The starting design was an antibody Fv, modelled against a copper-binding metallochaperone from Cyanophyceae.

Target sequence: MEFTITVPTIACEVCGQTITKAIQNHDQKAQVAVDIPSKVVSIQTTLSETALKNIITEAGHTPA

Starting design: VH: QVQLQQSGPRLVRPSQTLSLTCAISGDSVTSSAALWNWIRQSPSRGLEWLGYTIYLDNWNNDYAVSVKSRITVNPDTSRNQFTLQLNSVTPEDTALYYCARWFGAYPFLYWGQGTLVTVSS VL: QSALTQPASVSGSPGQSITISCTGTSSNVGDNDAVSWYQQHPDKAPKVLLYYVNKRPSGVSSRFSGSKSGNTASLTISGLQAEDQADYHCSSDSSTSFVVFGGGTKLTVL

Every structure and effect on binding described here came from computation, with no experiment behind it. Numbering runs sequentially along each chain. Antibody residues are marked heavy or light, and all others belong to the target.

The heavy chain made most of the contacts. Along one target helix, heavy L35 and I54 rested on V14, heavy L56 lay against Q17 and T18, and heavy D57 formed a salt bridge with K21. Heavy A33 sat between T18 and A59. In CDR-H3, heavy F103, A105 and Y106 gathered around the target's G60 loop, while light Y52 reached T9 and light F98 touched C12.

## Variant 1: heavy A33S and N60Q

Heavy A33, against T18 and A59, became serine, and heavy N60, which had no stable partner, became glutamine. The variant was predicted to bind better and became the parent sequence. The serine stayed on A59, the glutamine just reached Q17, and light Y52 gained contact with P8, including a hydrogen bond to its backbone. Either the added hydroxyl or the longer amide may have helped.

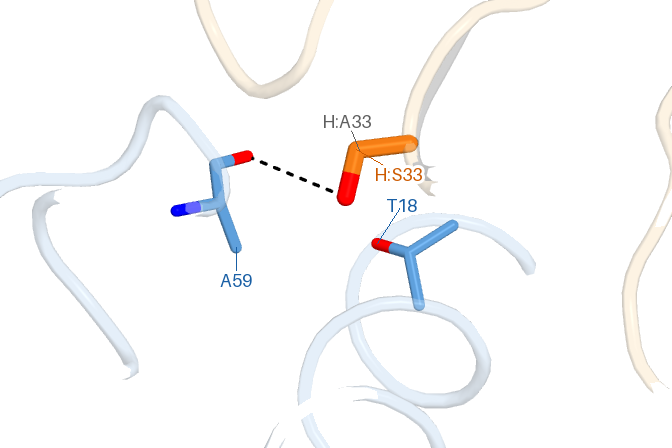
Heavy A33S is shown beside target T18 and A59, with the old side chain gray, the new one orange and the target residues blue. Only one of the repeated predictions is pictured each time, with dashes for its possible hydrogen bonds; a bond that most other predictions lack is treated as absent in the text.

## Variant 2: heavy G104S and Y106F

Heavy G104, which grazed A59, G60 and H61, gained a side chain, and heavy Y106, resting on G60, lost its hydroxyl. This variant scored far below the parent sequence. It could not be placed reliably on the target, so there were no contacts to explain the drop.

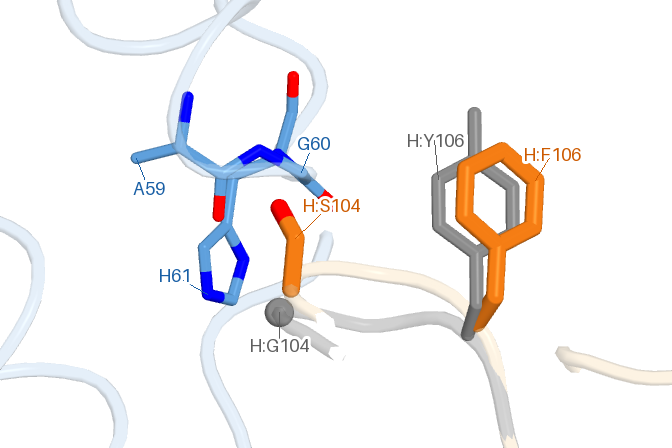
Heavy G104S and Y106F are overlaid on the earlier design's pose, near target A59, G60 and H61.

## Variant 3: heavy S32L and light D93L

Leucine replaced both heavy S32, which made no lasting contact, and light D93, which brushed A11 and C12. The predicted effect was strongly positive, and both swaps were carried forward. Heavy L32 now lay on K21 and A22, and light L93 on A11, although light Y52 and F98 lost packing against P8 and V14, respectively. Alanine methyl groups and a lysine's hydrocarbon stem suit leucine, so covering nonpolar surface probably helped at one or both sites.

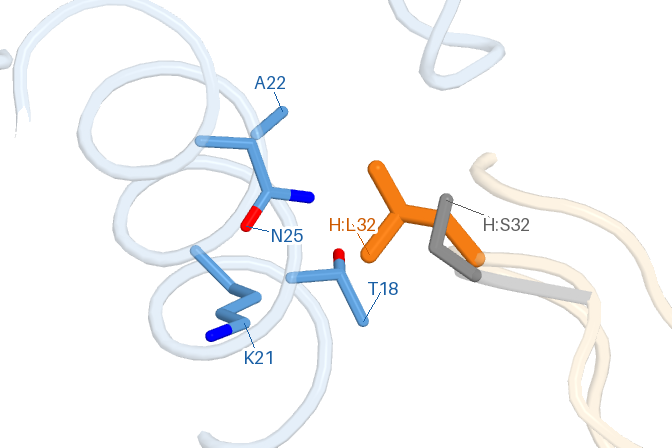
Heavy S32L is shown with target T18, K21, A22 and N25.

## Variant 4: light D31Y and S97E

Neither light D31 nor light S97 had a steady hold on the target. Changing them to tyrosine and glutamate was predicted to be neutral, and the parent sequence stood. The new side chains found no partners either, which likely explained the indifference.

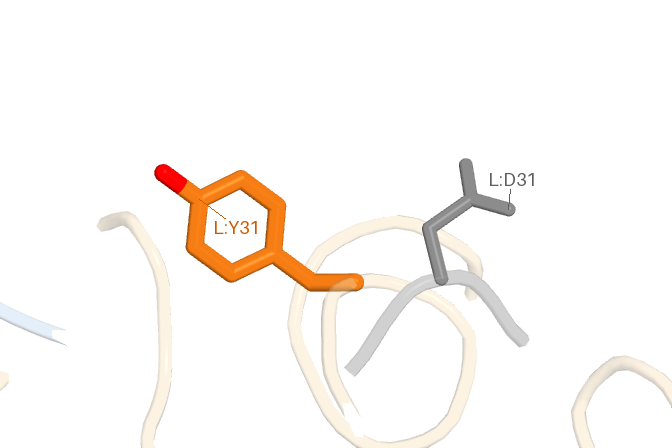
Light D31Y is shown with no target residue near enough to draw.

## Variant 5: heavy L56K and Y106F

Heavy L56, by now spanning Q17, T18 and K21, became lysine, and heavy Y106, on G60, again became phenylalanine. The pair was predicted to weaken binding greatly, and no trustworthy complex emerged. A positive charge beside target K21 could have been unfavorable, but heavy Y106F, shared with variant 2, was also a suspect.

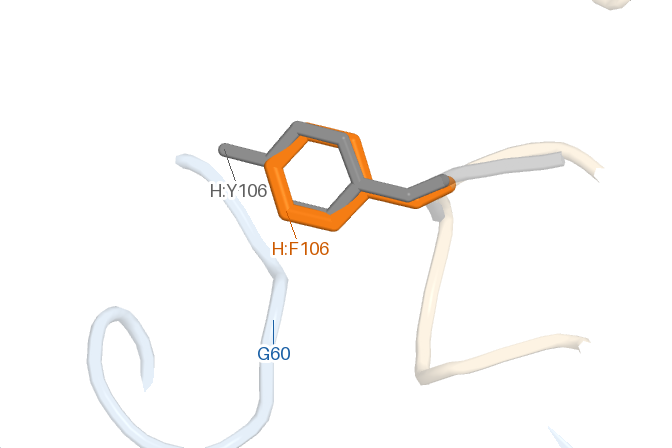
Heavy Y106F is overlaid on the earlier design's pose, beside target G60.

## Variant 6: heavy Q60N and F103H

Heavy Q60, grazing Q17, reverted to asparagine, while heavy F103, covering A59 and G60, became histidine. The variant was predicted to bind worse. The asparagine had no stable contact, and the histidine only skimmed E58, A59 and G60. A smaller, more polar ring probably covered this patch less well, though the reversion may have contributed.

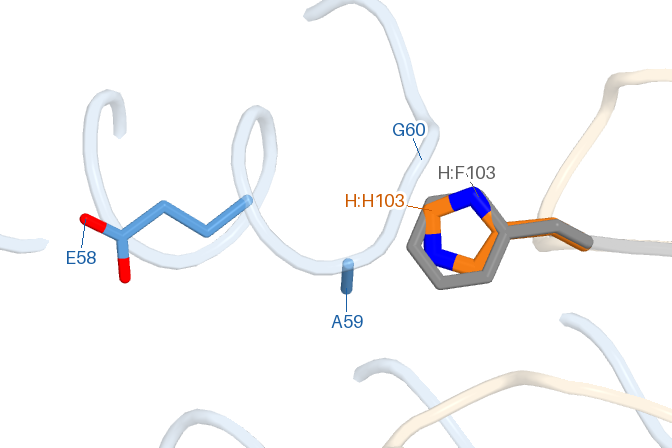
Heavy F103H is shown with target E58, A59 and G60.

## Variant 7: heavy S33E and L56F

Heavy S33, which in this parent sequence hydrogen-bonded to the backbone of A59, became glutamate. Heavy L56, on Q17, T18 and K21, became phenylalanine. Together the swaps were predicted to be highly deleterious. The modelled placement was uncertain, so crowding by the larger side chains was only a possible explanation.

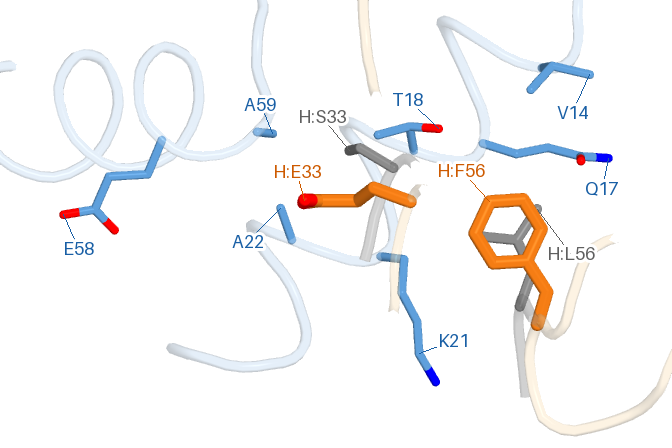
Heavy L56F and S33E are shown among target V14, Q17, T18, K21, A22, E58 and A59.

## Variant 8: heavy L32N and G104P

Asparagine replaced heavy L32, on K21 and A22, and proline replaced heavy G104, lightly touching the G60 loop. The result scored far below the parent sequence. The asparagine let go of the helix. The proline pressed on G60 and H61, but heavy F103, A105 and Y106 lost their packing on A59, T9 and G60, respectively. New contacts from heavy Y52 to V14 and light F98 to C12 apparently could not offset a missing leucine and a disturbed loop.

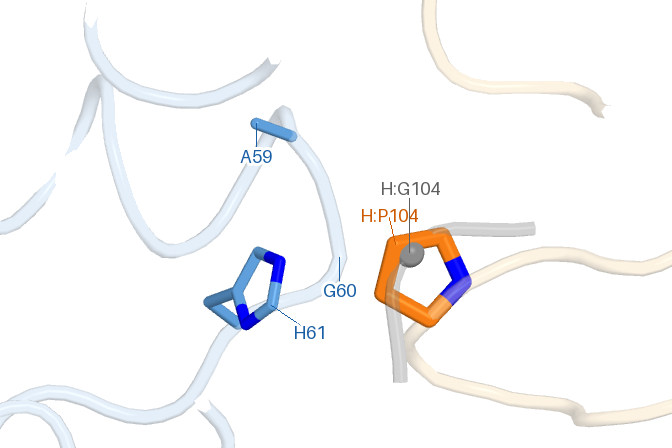
Heavy G104P is shown against target A59, G60 and H61.

## Variant 9: heavy Q60H and A105Q

Heavy Q60, at the edge of Q17, became histidine. Heavy A105, which touched T9 and shared a backbone-to-backbone hydrogen bond with G60, became glutamine. Predicted binding was essentially unchanged, and neither swap was kept. The histidine found no steady partner, while the glutamine preserved both interactions and added a hydrogen bond to T62. Heavy position 105 may have been tolerant because its bond to G60 needed only the main chain.

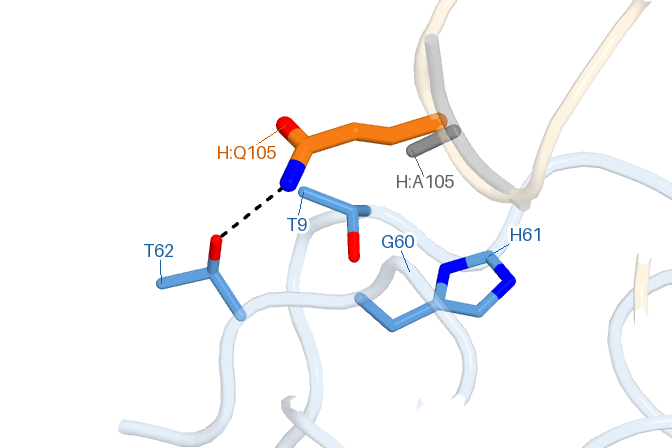
Heavy A105Q is shown with target T9, G60, H61 and T62.

## Variant 10: heavy S31K, L35F and L56I

Heavy S31 had no stable contact, heavy L35 sat on V14, and heavy L56 covered Q17, T18 and K21. Swapping in lysine, phenylalanine and isoleucine was predicted to strengthen binding, and this became the parent sequence. The lysine stayed free, and the two hydrophobic residues kept their predecessors' partners. Nearby, heavy L32 extended onto T18 and heavy Q60 hydrogen-bonded to Q17. The fit along the helix seemed to have tightened, though no single swap could be credited.

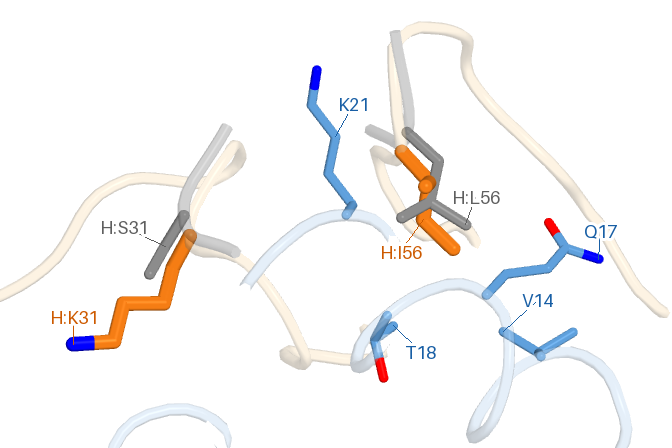
Heavy L56I and S31K are shown with target V14, Q17, T18 and K21.

## Variant 11: heavy L32N and I56M

Heavy L32, on T18, K21 and A22, became asparagine, and heavy I56, on Q17, T18 and K21, became methionine. The predicted effect was strongly negative. Methionine kept the same partners, but asparagine merely brushed A22, N25 and A59. Heavy F35 gained T18, while heavy I54 left V14 and heavy Q60 lost its hydrogen bond. As in variant 8, removing the leucine's nonpolar cover was a plausible cause, though it was not isolated.

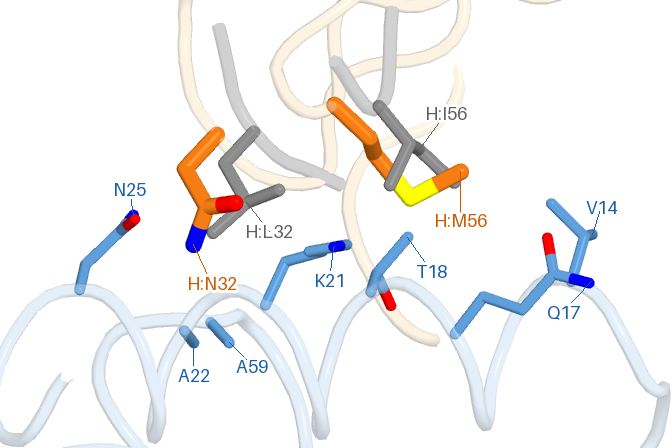
Heavy I56M and L32N are shown among target V14, Q17, T18, K21, A22, N25 and A59.

## Variant 12: heavy F103M and G104A

Heavy F103, on A59 and G60, became methionine, and heavy G104, skimming those residues and H61, became alanine. This variant was predicted to bind much worse. The methionine hardly reached G60, and although the alanine met H61, heavy A105 came off T9 and heavy Y106 off G60. The same losses had accompanied proline, suggesting that even a methyl group at heavy 104 could unseat the loop. The missing aromatic ring may also have mattered.

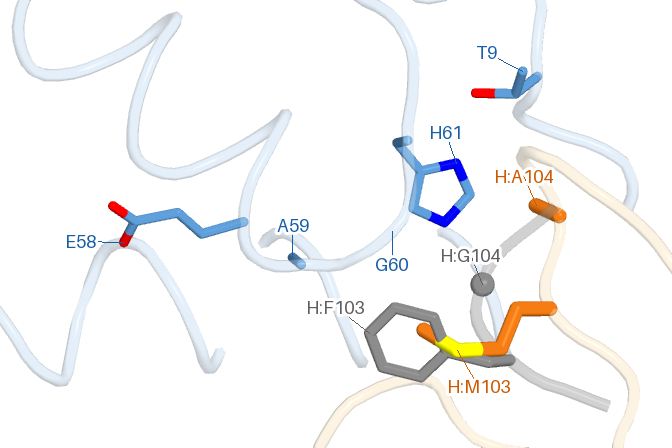
Heavy G104A and F103M are shown with target T9, E58, A59, G60 and H61.

## Variant 13: heavy S33A and F103K

Heavy S33, bonded to the A59 backbone, returned to alanine, and heavy F103, over A59 and G60, became lysine. The combination was predicted to be strongly deleterious. Alanine touched T18 and A59 without the hydrogen bond, and heavy L32 slipped off T18. Lysine bonded to the backbone of E58, which was probably a poor exchange for the ring's broad contact.

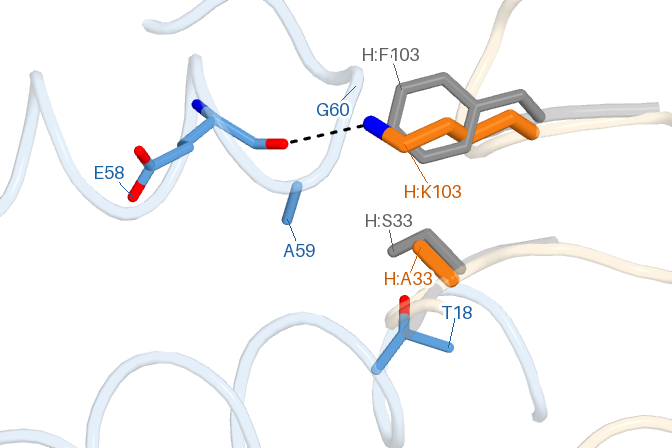
Heavy F103K and S33A are shown with target T18, E58, A59 and G60.

## Variant 14: heavy S33N, F35M and D57A

These swaps involved heavy S33 at the A59 backbone, heavy F35 on V14, and heavy D57 in its salt bridge with K21. The variant scored far below the parent sequence and yielded no dependable structure of the complex. Alanine could not have kept the salt bridge, but the share of each swap remained unknown.

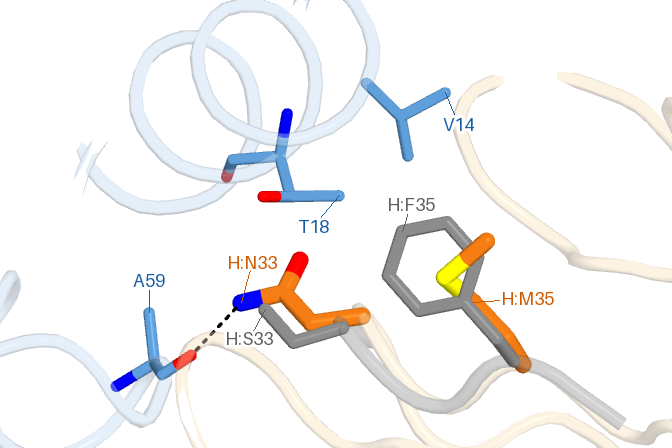
Heavy S33N and F35M are shown near target V14, T18 and A59.

## Variant 15: heavy L32P and F103Q

Proline replaced heavy L32, on T18, K21 and A22, and glutamine replaced heavy F103, on A59 and G60. The swaps were predicted to weaken binding sharply. The antibody's position was unresolved, although the outcome fitted the earlier losses whenever either hydrophobic residue was replaced.

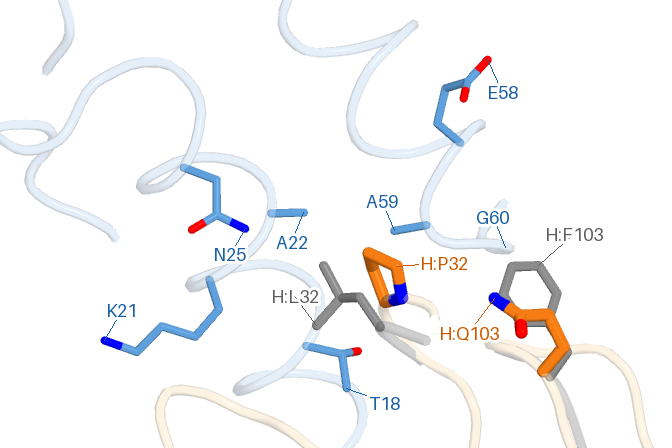
Heavy L32P and F103Q are shown among target T18, K21, A22, N25, E58, A59 and G60.

## Variant 16: heavy S33K and Q60F

Heavy S33 and Q60, hydrogen-bonded to A59 and Q17, respectively, became lysine and phenylalanine. The predicted effect was large and negative. The antibody sat differently, with the lysine bonding to the A59 backbone and touching G60, and the phenylalanine against C12. The original arrangement may have lacked room for one or both.

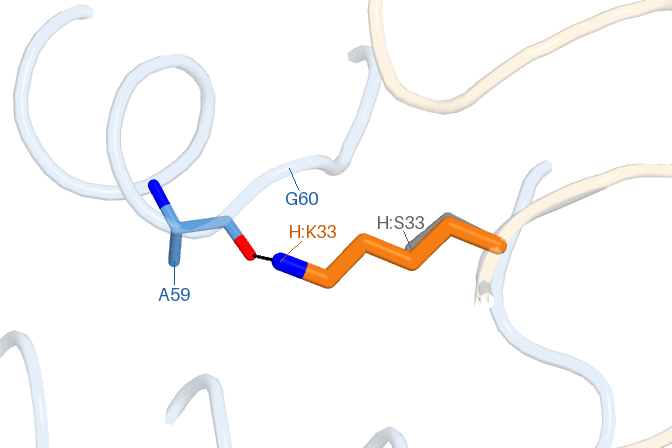
Heavy S33K is shown near target A59 and G60, with the old binder overlaid on the new pose.

## Variant 17: heavy G104D and light Y52F

Heavy G104, grazing A59, G60 and H61, became aspartate. Light Y52, which lay on T9 and hydrogen-bonded to its backbone, became phenylalanine. The variant was predicted to bind far worse. Yet the aspartate touched C15, T18, G60 and H61, with hydrogen bonds to T18 and H61, while the phenylalanine touched T9 and A11 without the tyrosine's bond. The cost of burying a charge, losing that bond, or both may have outweighed the added contacts.

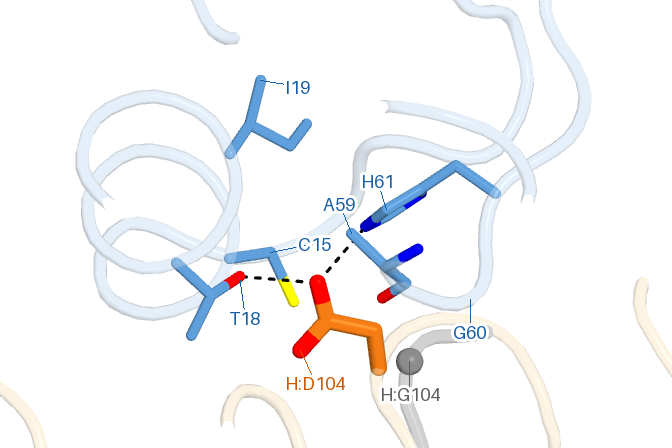
Heavy G104D is shown with target C15, T18, I19, A59, G60 and H61.

## The final design and its interface

The best design was variant 10, which carried heavy S31K, S32L, A33S, L35F, L56I and N60Q, together with light D93L. It was predicted to bind far better than the starting design, and its interface was modelled with confidence.

Final design: VH: QVQLQQSGPRLVRPSQTLSLTCAISGDSVTKLSAFWNWIRQSPSRGLEWLGYTIYIDNWQNDYAVSVKSRITVNPDTSRNQFTLQLNSVTPEDTALYYCARWFGAYPFLYWGQGTLVTVSS VL: QSALTQPASVSGSPGQSITISCTGTSSNVGDNDAVSWYQQHPDKAPKVLLYYVNKRPSGVSSRFSGSKSGNTASLTISGLQAEDQADYHCSSLSSTSFVVFGGGTKLTVL

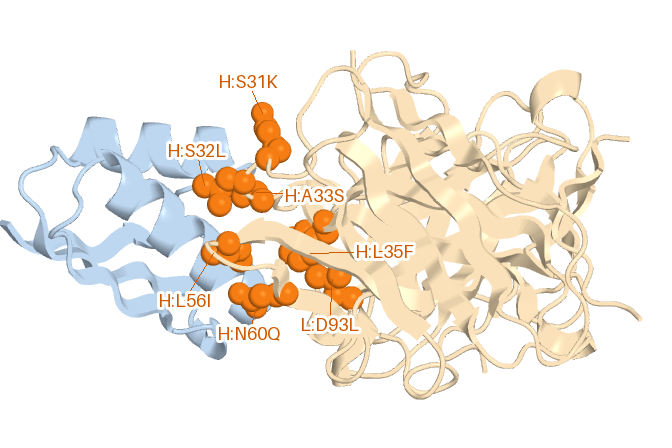
The whole final complex is shown with the target pale blue, the binder pale orange and the side chains that differ from the start as orange spheres.

Along the target helix, the predictions favored hydrophobic cover: heavy L32 over T18, K21 and A22, heavy F35 and I54 on V14, and heavy I56 across Q17, T18 and K21. Polar partners completed that surface, with heavy D57 pairing with K21 and heavy Q60 with Q17.

Around target A59 and G60, they favored a small hydrogen-bonding serine at heavy 33, phenylalanine at heavy 103, glycine at heavy 104 and tyrosine at heavy 106. Heavy 105 supplied a backbone hydrogen bond with either alanine or glutamine, and light Y52 held the backbone of T9.

Because swaps always came in groups, the cautions about individual positions remained inferences. The predictions argued against larger or charged residues at heavy 33, any side chain at heavy 104, replacing heavy L32 or F103, and removing the hydroxyl from heavy Y106 or light Y52. They favored new contacts that left this core in place.